Client: The target is an archaeal MoaD/ThiS family protein: MITVKVRILTGLKNKVGSDEVTLLFDKPVSIRRVLEAICEKFNLRNEDIFWFNILRPDLRIFVNGVDYLILGGLDAIIEQSCEIVLLGVSHGG

The starting minibinder is: SELDEDDFEEVVRLIVRNPRYFKGNPEKGEEYKEKFARFFSSIGKSEEFDELYDIFFEEELEEQ

Predicted structure:
Amino acid sequence: MITVKVRILTGLKNKVGSDEVTLLFDKPVSIRRVLEAICEKFNLRNEDIFWFNILRPDLRIFVNGVDYLILGGLDAIIEQSCEIVLLGVSHGG
Amino acid sequence: SELDEDDFEEVVRLIVRNPRYFKGNPEKGEEYKEKFARFFSSIGKSEEFDELYDIFFEEELEEQ
């Protein structure tokens, strides 16, 4: 059982309704799968997180404090429980 | 919603620590910092980012 704790900063808080989300997976998953699970759980549209098959340019991701791009991007595999910070730019109220 | 001050400090600490993954390539560390400087400039936090980055960067060097 892998526990992924996601802290959601800035504009996505309004769409998720929380500043923290905990997800459970019974096997290793990609960072992309984690983001898709957030979309499914909170009924977000894909365009709230993704542009086509990449992360929206105004979003940033850190996994245990390490930028996801250093880890290999959205296809990098989370093999153990971790903490993710998801940072988004707010374009106003 | 906007980024509050506690969250801002936490994010800057994350950013300061990431260049250590580019050991032996200081140009990549500088490019990394610049990417976030542009990000924070887009939300009006450029001066705050620069100041806090320098403070936390010095702290990181001392911790070795």
């Amino acid at each position: 059982m892998i526990t992924v704790k996601v802290r959601i900063l800035t504009g996505l808080k309004n769409k998720v309704g929380s500043d923290e989300v905990t997800l459970l997976f019974d096997k290793p998953v990609s960072i992309r799968r984690v983001l898709e699970a957030i979309c499914e759980k909170f009924n977000l549209r894909n365009e709230d997180i993704f542009w086509f098959n990449i992360l929206r340019p105004d979003l940033r991701i850190f996994v245990n404090g390490v930028d996801y791009l250093i880890l290999g991007g959205l296809d990098a595999i989370i093999e153990q429980s971790c903490e993710i910070v998801l940072l988004g730019v707010s374009h106003g109220g | 919603s906007e980024l509050d001050e506690d969250d801002f400090e936490e994010v800057v600490r994350l950013i300061v620590r990431n260049p250590r993954y580019f050991k032996g390539n200081p140009e990549k560390g500088e490019e990394y910092k610049e990417k976030f400087a542009r990000f924070f400039s887009s939300i009006g936090k450029s001066e705050e980012f620069d100041e806090l980055y320098d403070i936390f960067f010095e702290e990181e060097l001392e911790e070795q």

How does it sit on the target?

Consultant: Every structure and outcome here is a computed prediction, unconfirmed by experiment. On binder helix 1, D7 and E10 form salt bridges with target R7, and D7 also pairs with target K13. L14 rests on target F62, G65 and V85, while N18 hydrogen-bonds to the target backbone at G65 and D67. Y21 and F22 cover target I70.

From binder helix 2, Y32 hydrogen-bonds to target D67, F36 lies against target R60 and F62, and F39 meets target R60, L87 and V89. In the binder's opening loop, L3 touches target L9 and T10.

Client: What does Y21F do?

Consultant: It is predicted to diminish binding. Y21 lies against target V66 and I70. Phenylalanine keeps the ring and drops only the hydroxyl, yet the candidate cannot be placed reliably on the target. The old contacts don't explain that sensitivity.

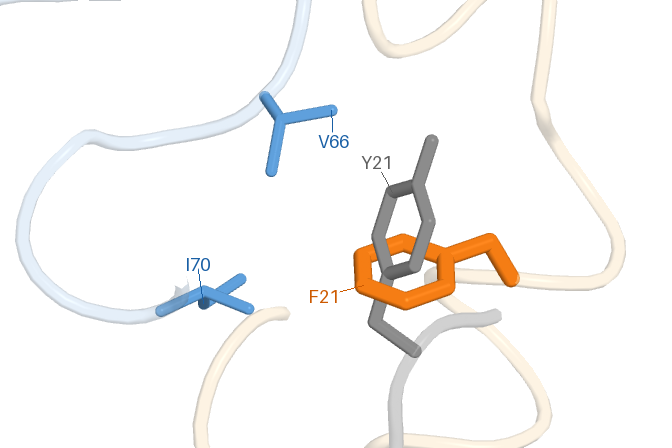
Y21F overlaid on the earlier pose near target V66 and I70, with the old side chain gray, the new one orange and target residues blue. Only one of the repeated predictions is pictured each time, with dashes for its possible hydrogen bonds; some don't hold up in repeat predictions, and the text doesn't count them.

Client: And E2Q, in the opening loop?

Consultant: Predicted binding is weaker, and the binder's placement becomes uncertain. The edit removes a negative charge, but E2 has no lasting target contact, so the cause is unclear.

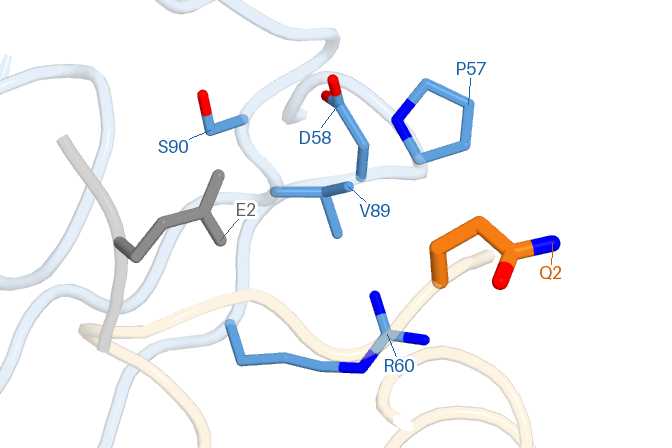
E2Q overlaid on the earlier pose, with target P57, D58, R60, V89 and S90.

Client: What about F36M in helix 2?

Consultant: The modelled interface improves, and M36 enters the working design. Where phenylalanine meets target R60 and F62, methionine only grazes R60, and binder I15 now reaches target F62. A flexible side chain may let the neighbouring helix settle more comfortably.

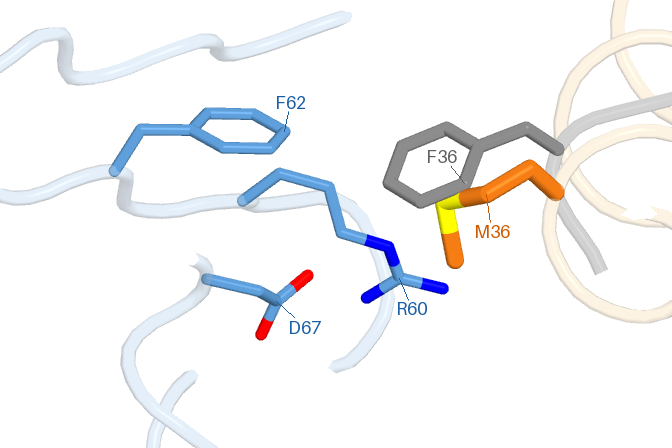
F36M beside target R60, F62 and D67.

Client: How does K35E fare next door?

Consultant: It is predicted to boost binding greatly, and is carried forward. K35 has no steady partner, whereas glutamate forms a salt bridge with target R60. Replacing a like charge with an opposite one probably drives the gain. Packing also spreads: binder L3 and F40 reach target L87, and F39 reaches target L59.

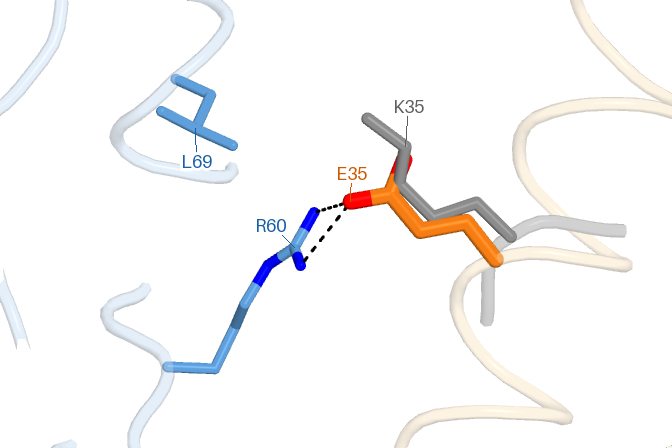
K35E beside target R60 and L69.

Client: Suppose we combine Y21F+E35M+F39Y?

Consultant: Predicted affinity is far lower, with no dependable pose. Methionine cannot keep the salt bridge to target R60, Y21 loses its hydroxyl, and F39 gains one where it nestles among target D58, L59, R60, L87 and V89. The blame cannot be divided among the edits.

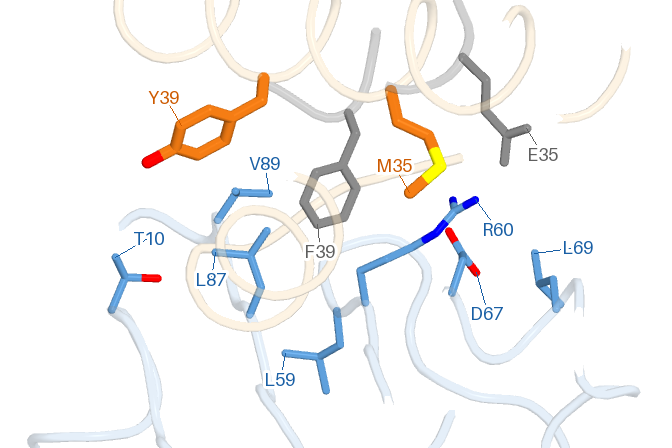
F39Y and E35M overlaid on the earlier pose, with target residues including L59, R60, L87 and V89.

Client: What happens with V11A in helix 1?

Consultant: Predicted binding is essentially unchanged, so V11 stays. Alanine still touches target L87, as valine does, although binder F40 loses its contact there. Valine's extra bulk seems to contribute little.

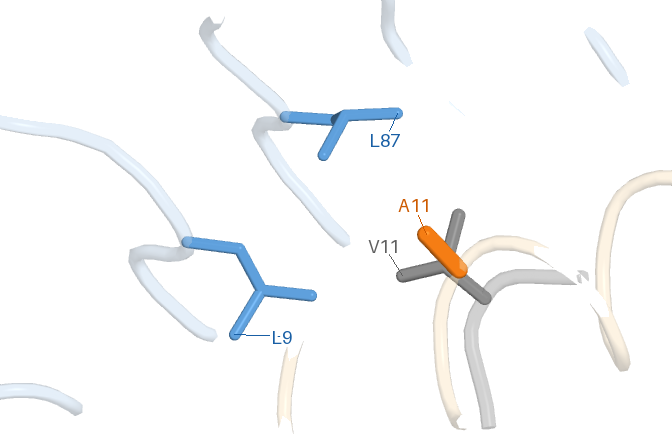
V11A beside target L9 and L87.

Client: And L14M, a turn along?

Consultant: This candidate is inferior by the score. In the working design, L14 touches only target G65, and methionine adds target F62 and V85. However, binder F40 leaves target L87 and V89, and S42 loses its hydrogen bond to the target's V89 backbone. Those losses on helix 2 may outweigh the local gain.

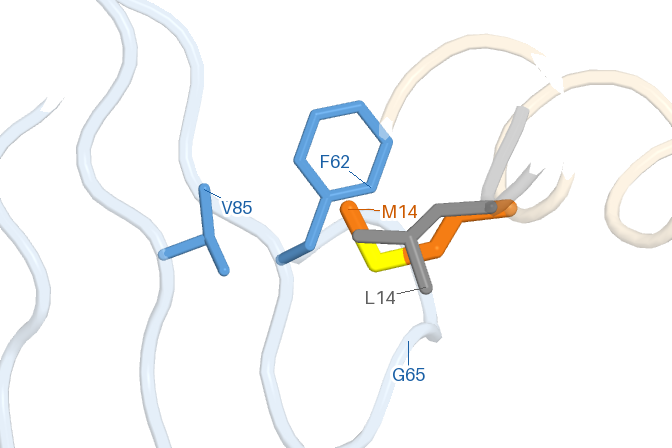
L14M beside target F62, G65 and V85.

Client: What about L14M+S42G+D50A?

Consultant: Predicted binding is stronger, and all three edits join the working design. M14 again spans target F62, G65 and V85, but now F40 keeps its contacts. G42 trades serine's bond to target V89 for a backbone hydrogen bond with target H91. Binder position 50 has no steady partner either way, and D7 slips off target L9. Since L14M alone scores worse, S42G, D50A or both apparently make the difference.

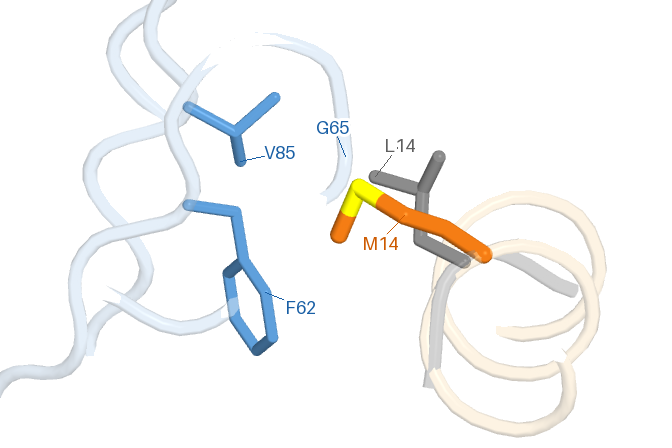
L14M in the combined candidate, with target F62, G65 and V85.

Client: How does F22M+E35K+S41D do?

Consultant: The modelled interface deteriorates sharply, leaving no trustworthy placement. The F22 ring that covers target I70 is gone, an acid replaces the noncontacting S41, and lysine replaces the salt-bridge partner of target R60. That reversal is a likely contributor, given K35E's effect alone.

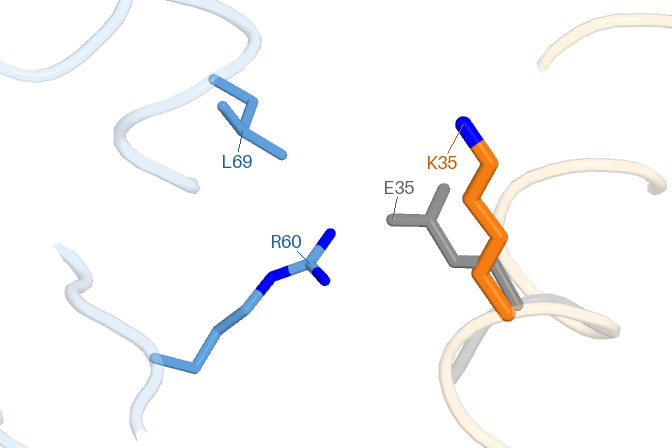
E35K overlaid on the earlier pose, with target R60 and L69.

Client: What does Y21F do in the present working design?

Consultant: Predicted affinity is about the same, and Y21 is retained. Either ring lies against target V66 and I70, so the hydroxyl looks dispensable here. The same edit unsettles the starting design; perhaps an interface better anchored elsewhere tolerates more.

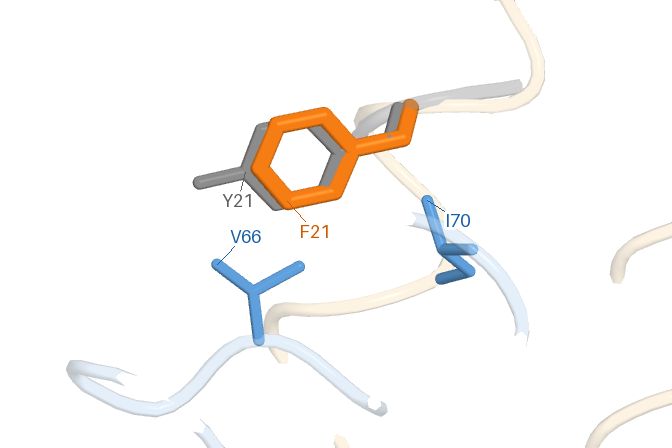
Y21F beside target V66 and I70.

Client: And D7L+E35Q+F40Y?

Consultant: Predicted binding is much weaker. Leucine touches target L9 but forfeits D7's salt bridge with target R7. Glutamine reduces the salt bridge with target R60 to a hydrogen bond. Y40 merely brushes target L87, where F40 covers both L87 and V89. Binder V11 and N18 gain contacts, while L3 and F39 lose some. Both lost charge pairing and poorer packing could matter.

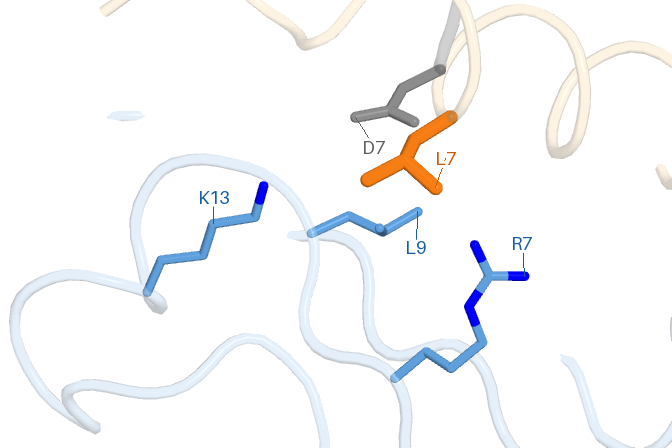
D7L beside target R7, L9 and K13.

Client: What about E60Y, in the binder's helix 3?

Consultant: It is superior by the score and is carried forward. Neither glutamate nor tyrosine makes steady contact with the target, so the contacts leave this gain unexplained.

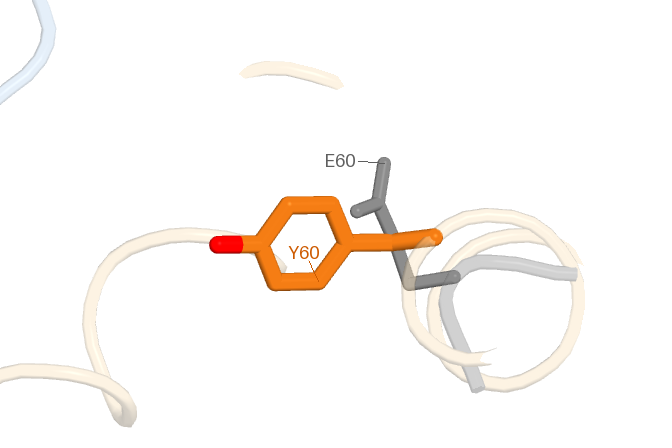
E60Y, with no target residue close enough to draw.

Client: How about M14Y?

Consultant: The modelled interface deteriorates. Tyrosine keeps target G65 but loses methionine's contacts with target F62 and V85. Binder F40 also leaves target V89, although D7 gains target L9 and V11 gains target F62. The rigid ring probably fits this patch less well than a flexible chain.

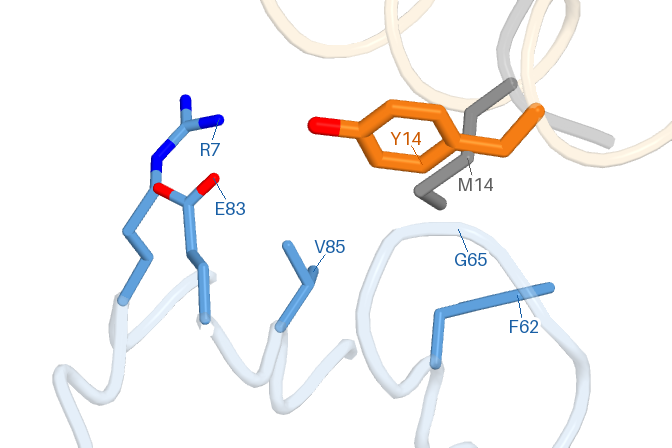
M14Y among target R7, F62, G65, E83 and V85.

Client: What comes of R20A+F22R+E35A?

Consultant: Predicted affinity is much lower. None of the new residues keeps steady hold of the target: R20's glancing contact with target V66, F22's packing against target I70 and E35's salt bridge with target R60 all disappear. The bridge is a plausible cause, though this candidate doesn't isolate it.

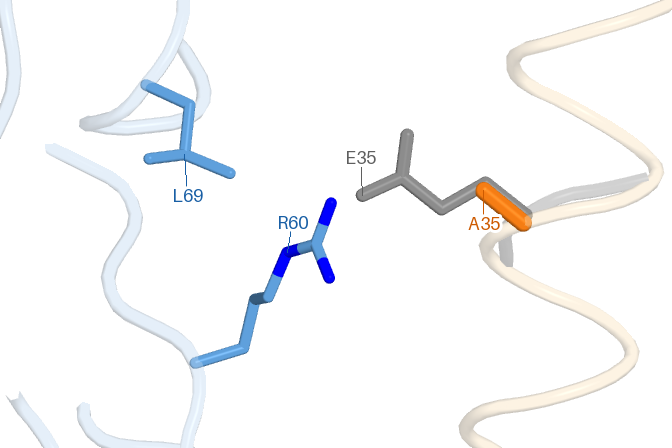
E35A beside target R60 and L69.

Client: And F40Y by itself?

Consultant: It is predicted to diminish binding greatly. F40 sits against target L87 and V89, whereas tyrosine finds no stable contact. A hydroxyl is costly to bury without a partner, which may explain the mismatch with this nonpolar patch. Farther away, binder L3 leaves target L9, and D7 switches its salt bridge from target R7 to K13.

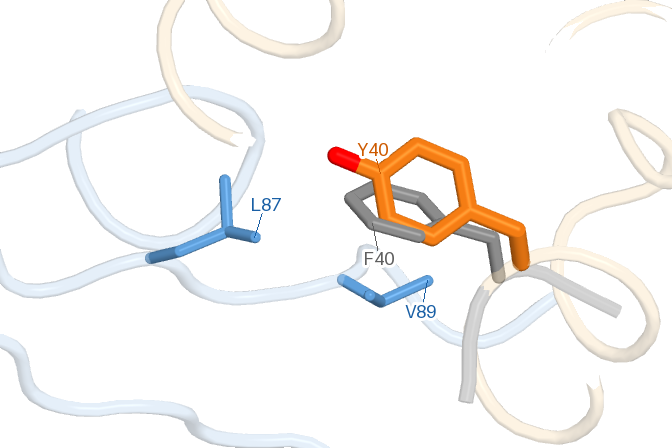
F40Y beside target L87 and V89.

Client: What about E2D+M14Q+F22L?

Consultant: It is far inferior by the score, and its pose is unresolved. The edits shorten E2, which by now touches target T10, put a polar amide where M14 meets target F62 and V85, and remove the ring over target I70. Their separate effects are unknown.

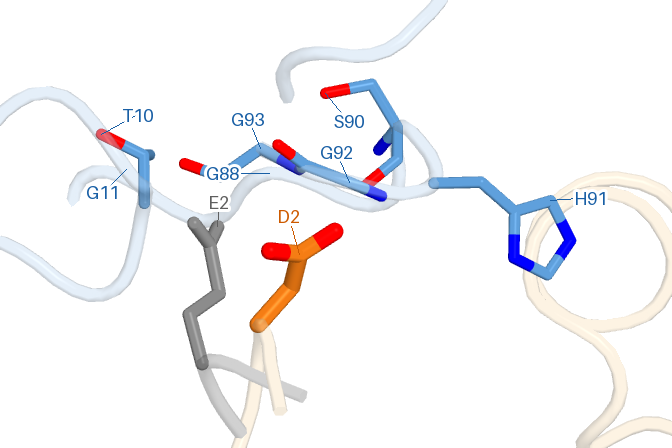
E2D overlaid on the earlier pose, with target residues including T10, G11 and H91.

Client: What does R20A do alone?

Consultant: Predicted binding holds level, and R20 stays. Alanine gives up only a faint contact with target V66. This suggests that the large loss with R20A+F22R+E35A comes mainly from one or both of the other edits.

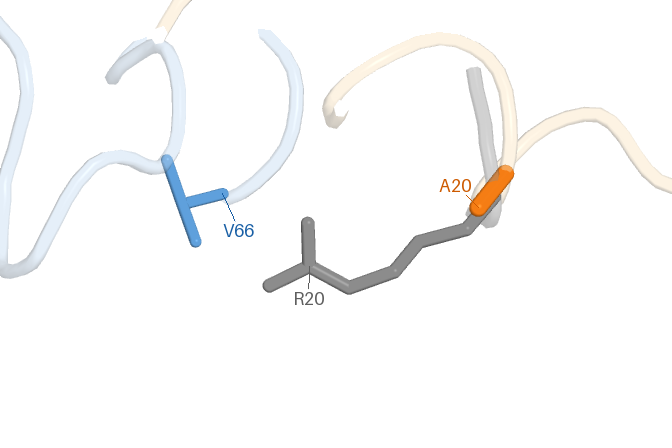
R20A beside target V66.

Client: And E2T+V11L+Y21R?

Consultant: Predicted affinity is lower. T2 only skims target T10, L11 adds target L9 to its contact with L87, and R21 lies against target V66 and I70 as tyrosine does. Meanwhile, M14 loses target V85 and F40 loses target V89. Disturbed packing may be responsible, but no single edit can be blamed.

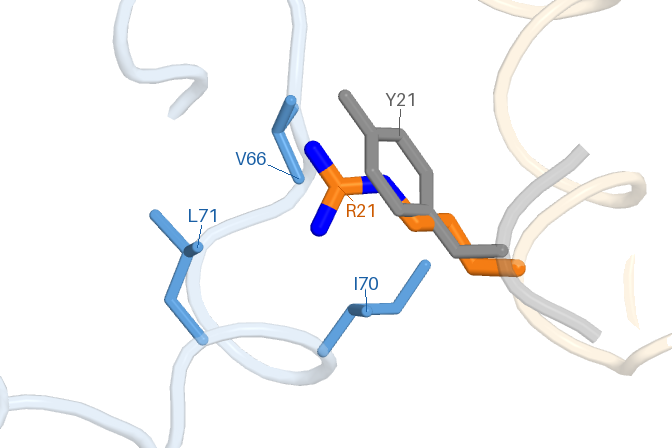
Y21R beside target V66, I70 and L71.

Client: Which design comes out best overall?

Consultant: The one carrying L14M+K35E+F36M+S42G+D50A+E60Y, with a confidently modelled interface and far stronger predicted binding than the start: SELDEDDFEEVVRMIVRNPRYFKGNPEKGEEYKEEMARFFSGIGKSEEFAELYDIFFEEYLEEQ

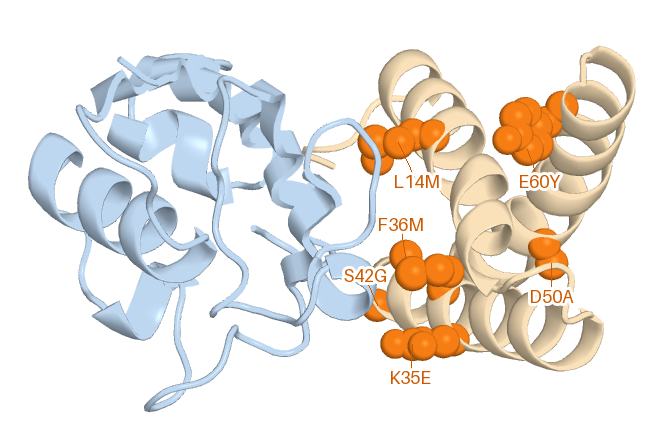
The whole final complex, with the target pale blue, the binder pale orange and side chains that differ from the start as orange spheres.

Client: So what does this target want from a binder?

Consultant: The predictions favor acids facing its arginines: binder E35 against target R60, the best-supported pairing, and D7 and E10 against target R7. They favor nonpolar packing over target L87 and V89, supplied by F39 and F40. Flexible methionine suits binder position 36, and also position 14 over target F62 and V85, though that edit helps only in company with S42G+D50A. Binder N18 and Y32 provide hydrogen bonds to the target's G65 to D67 loop, although neither is varied, while rings at binder positions 21 and 22 cover target I70.

Binder positions 11 and 20 each tolerate alanine. The predictions argue against tyrosine at binder position 40 or 14, against giving up the acid at 35, and against adding local contacts at the expense of F40's hold on the target.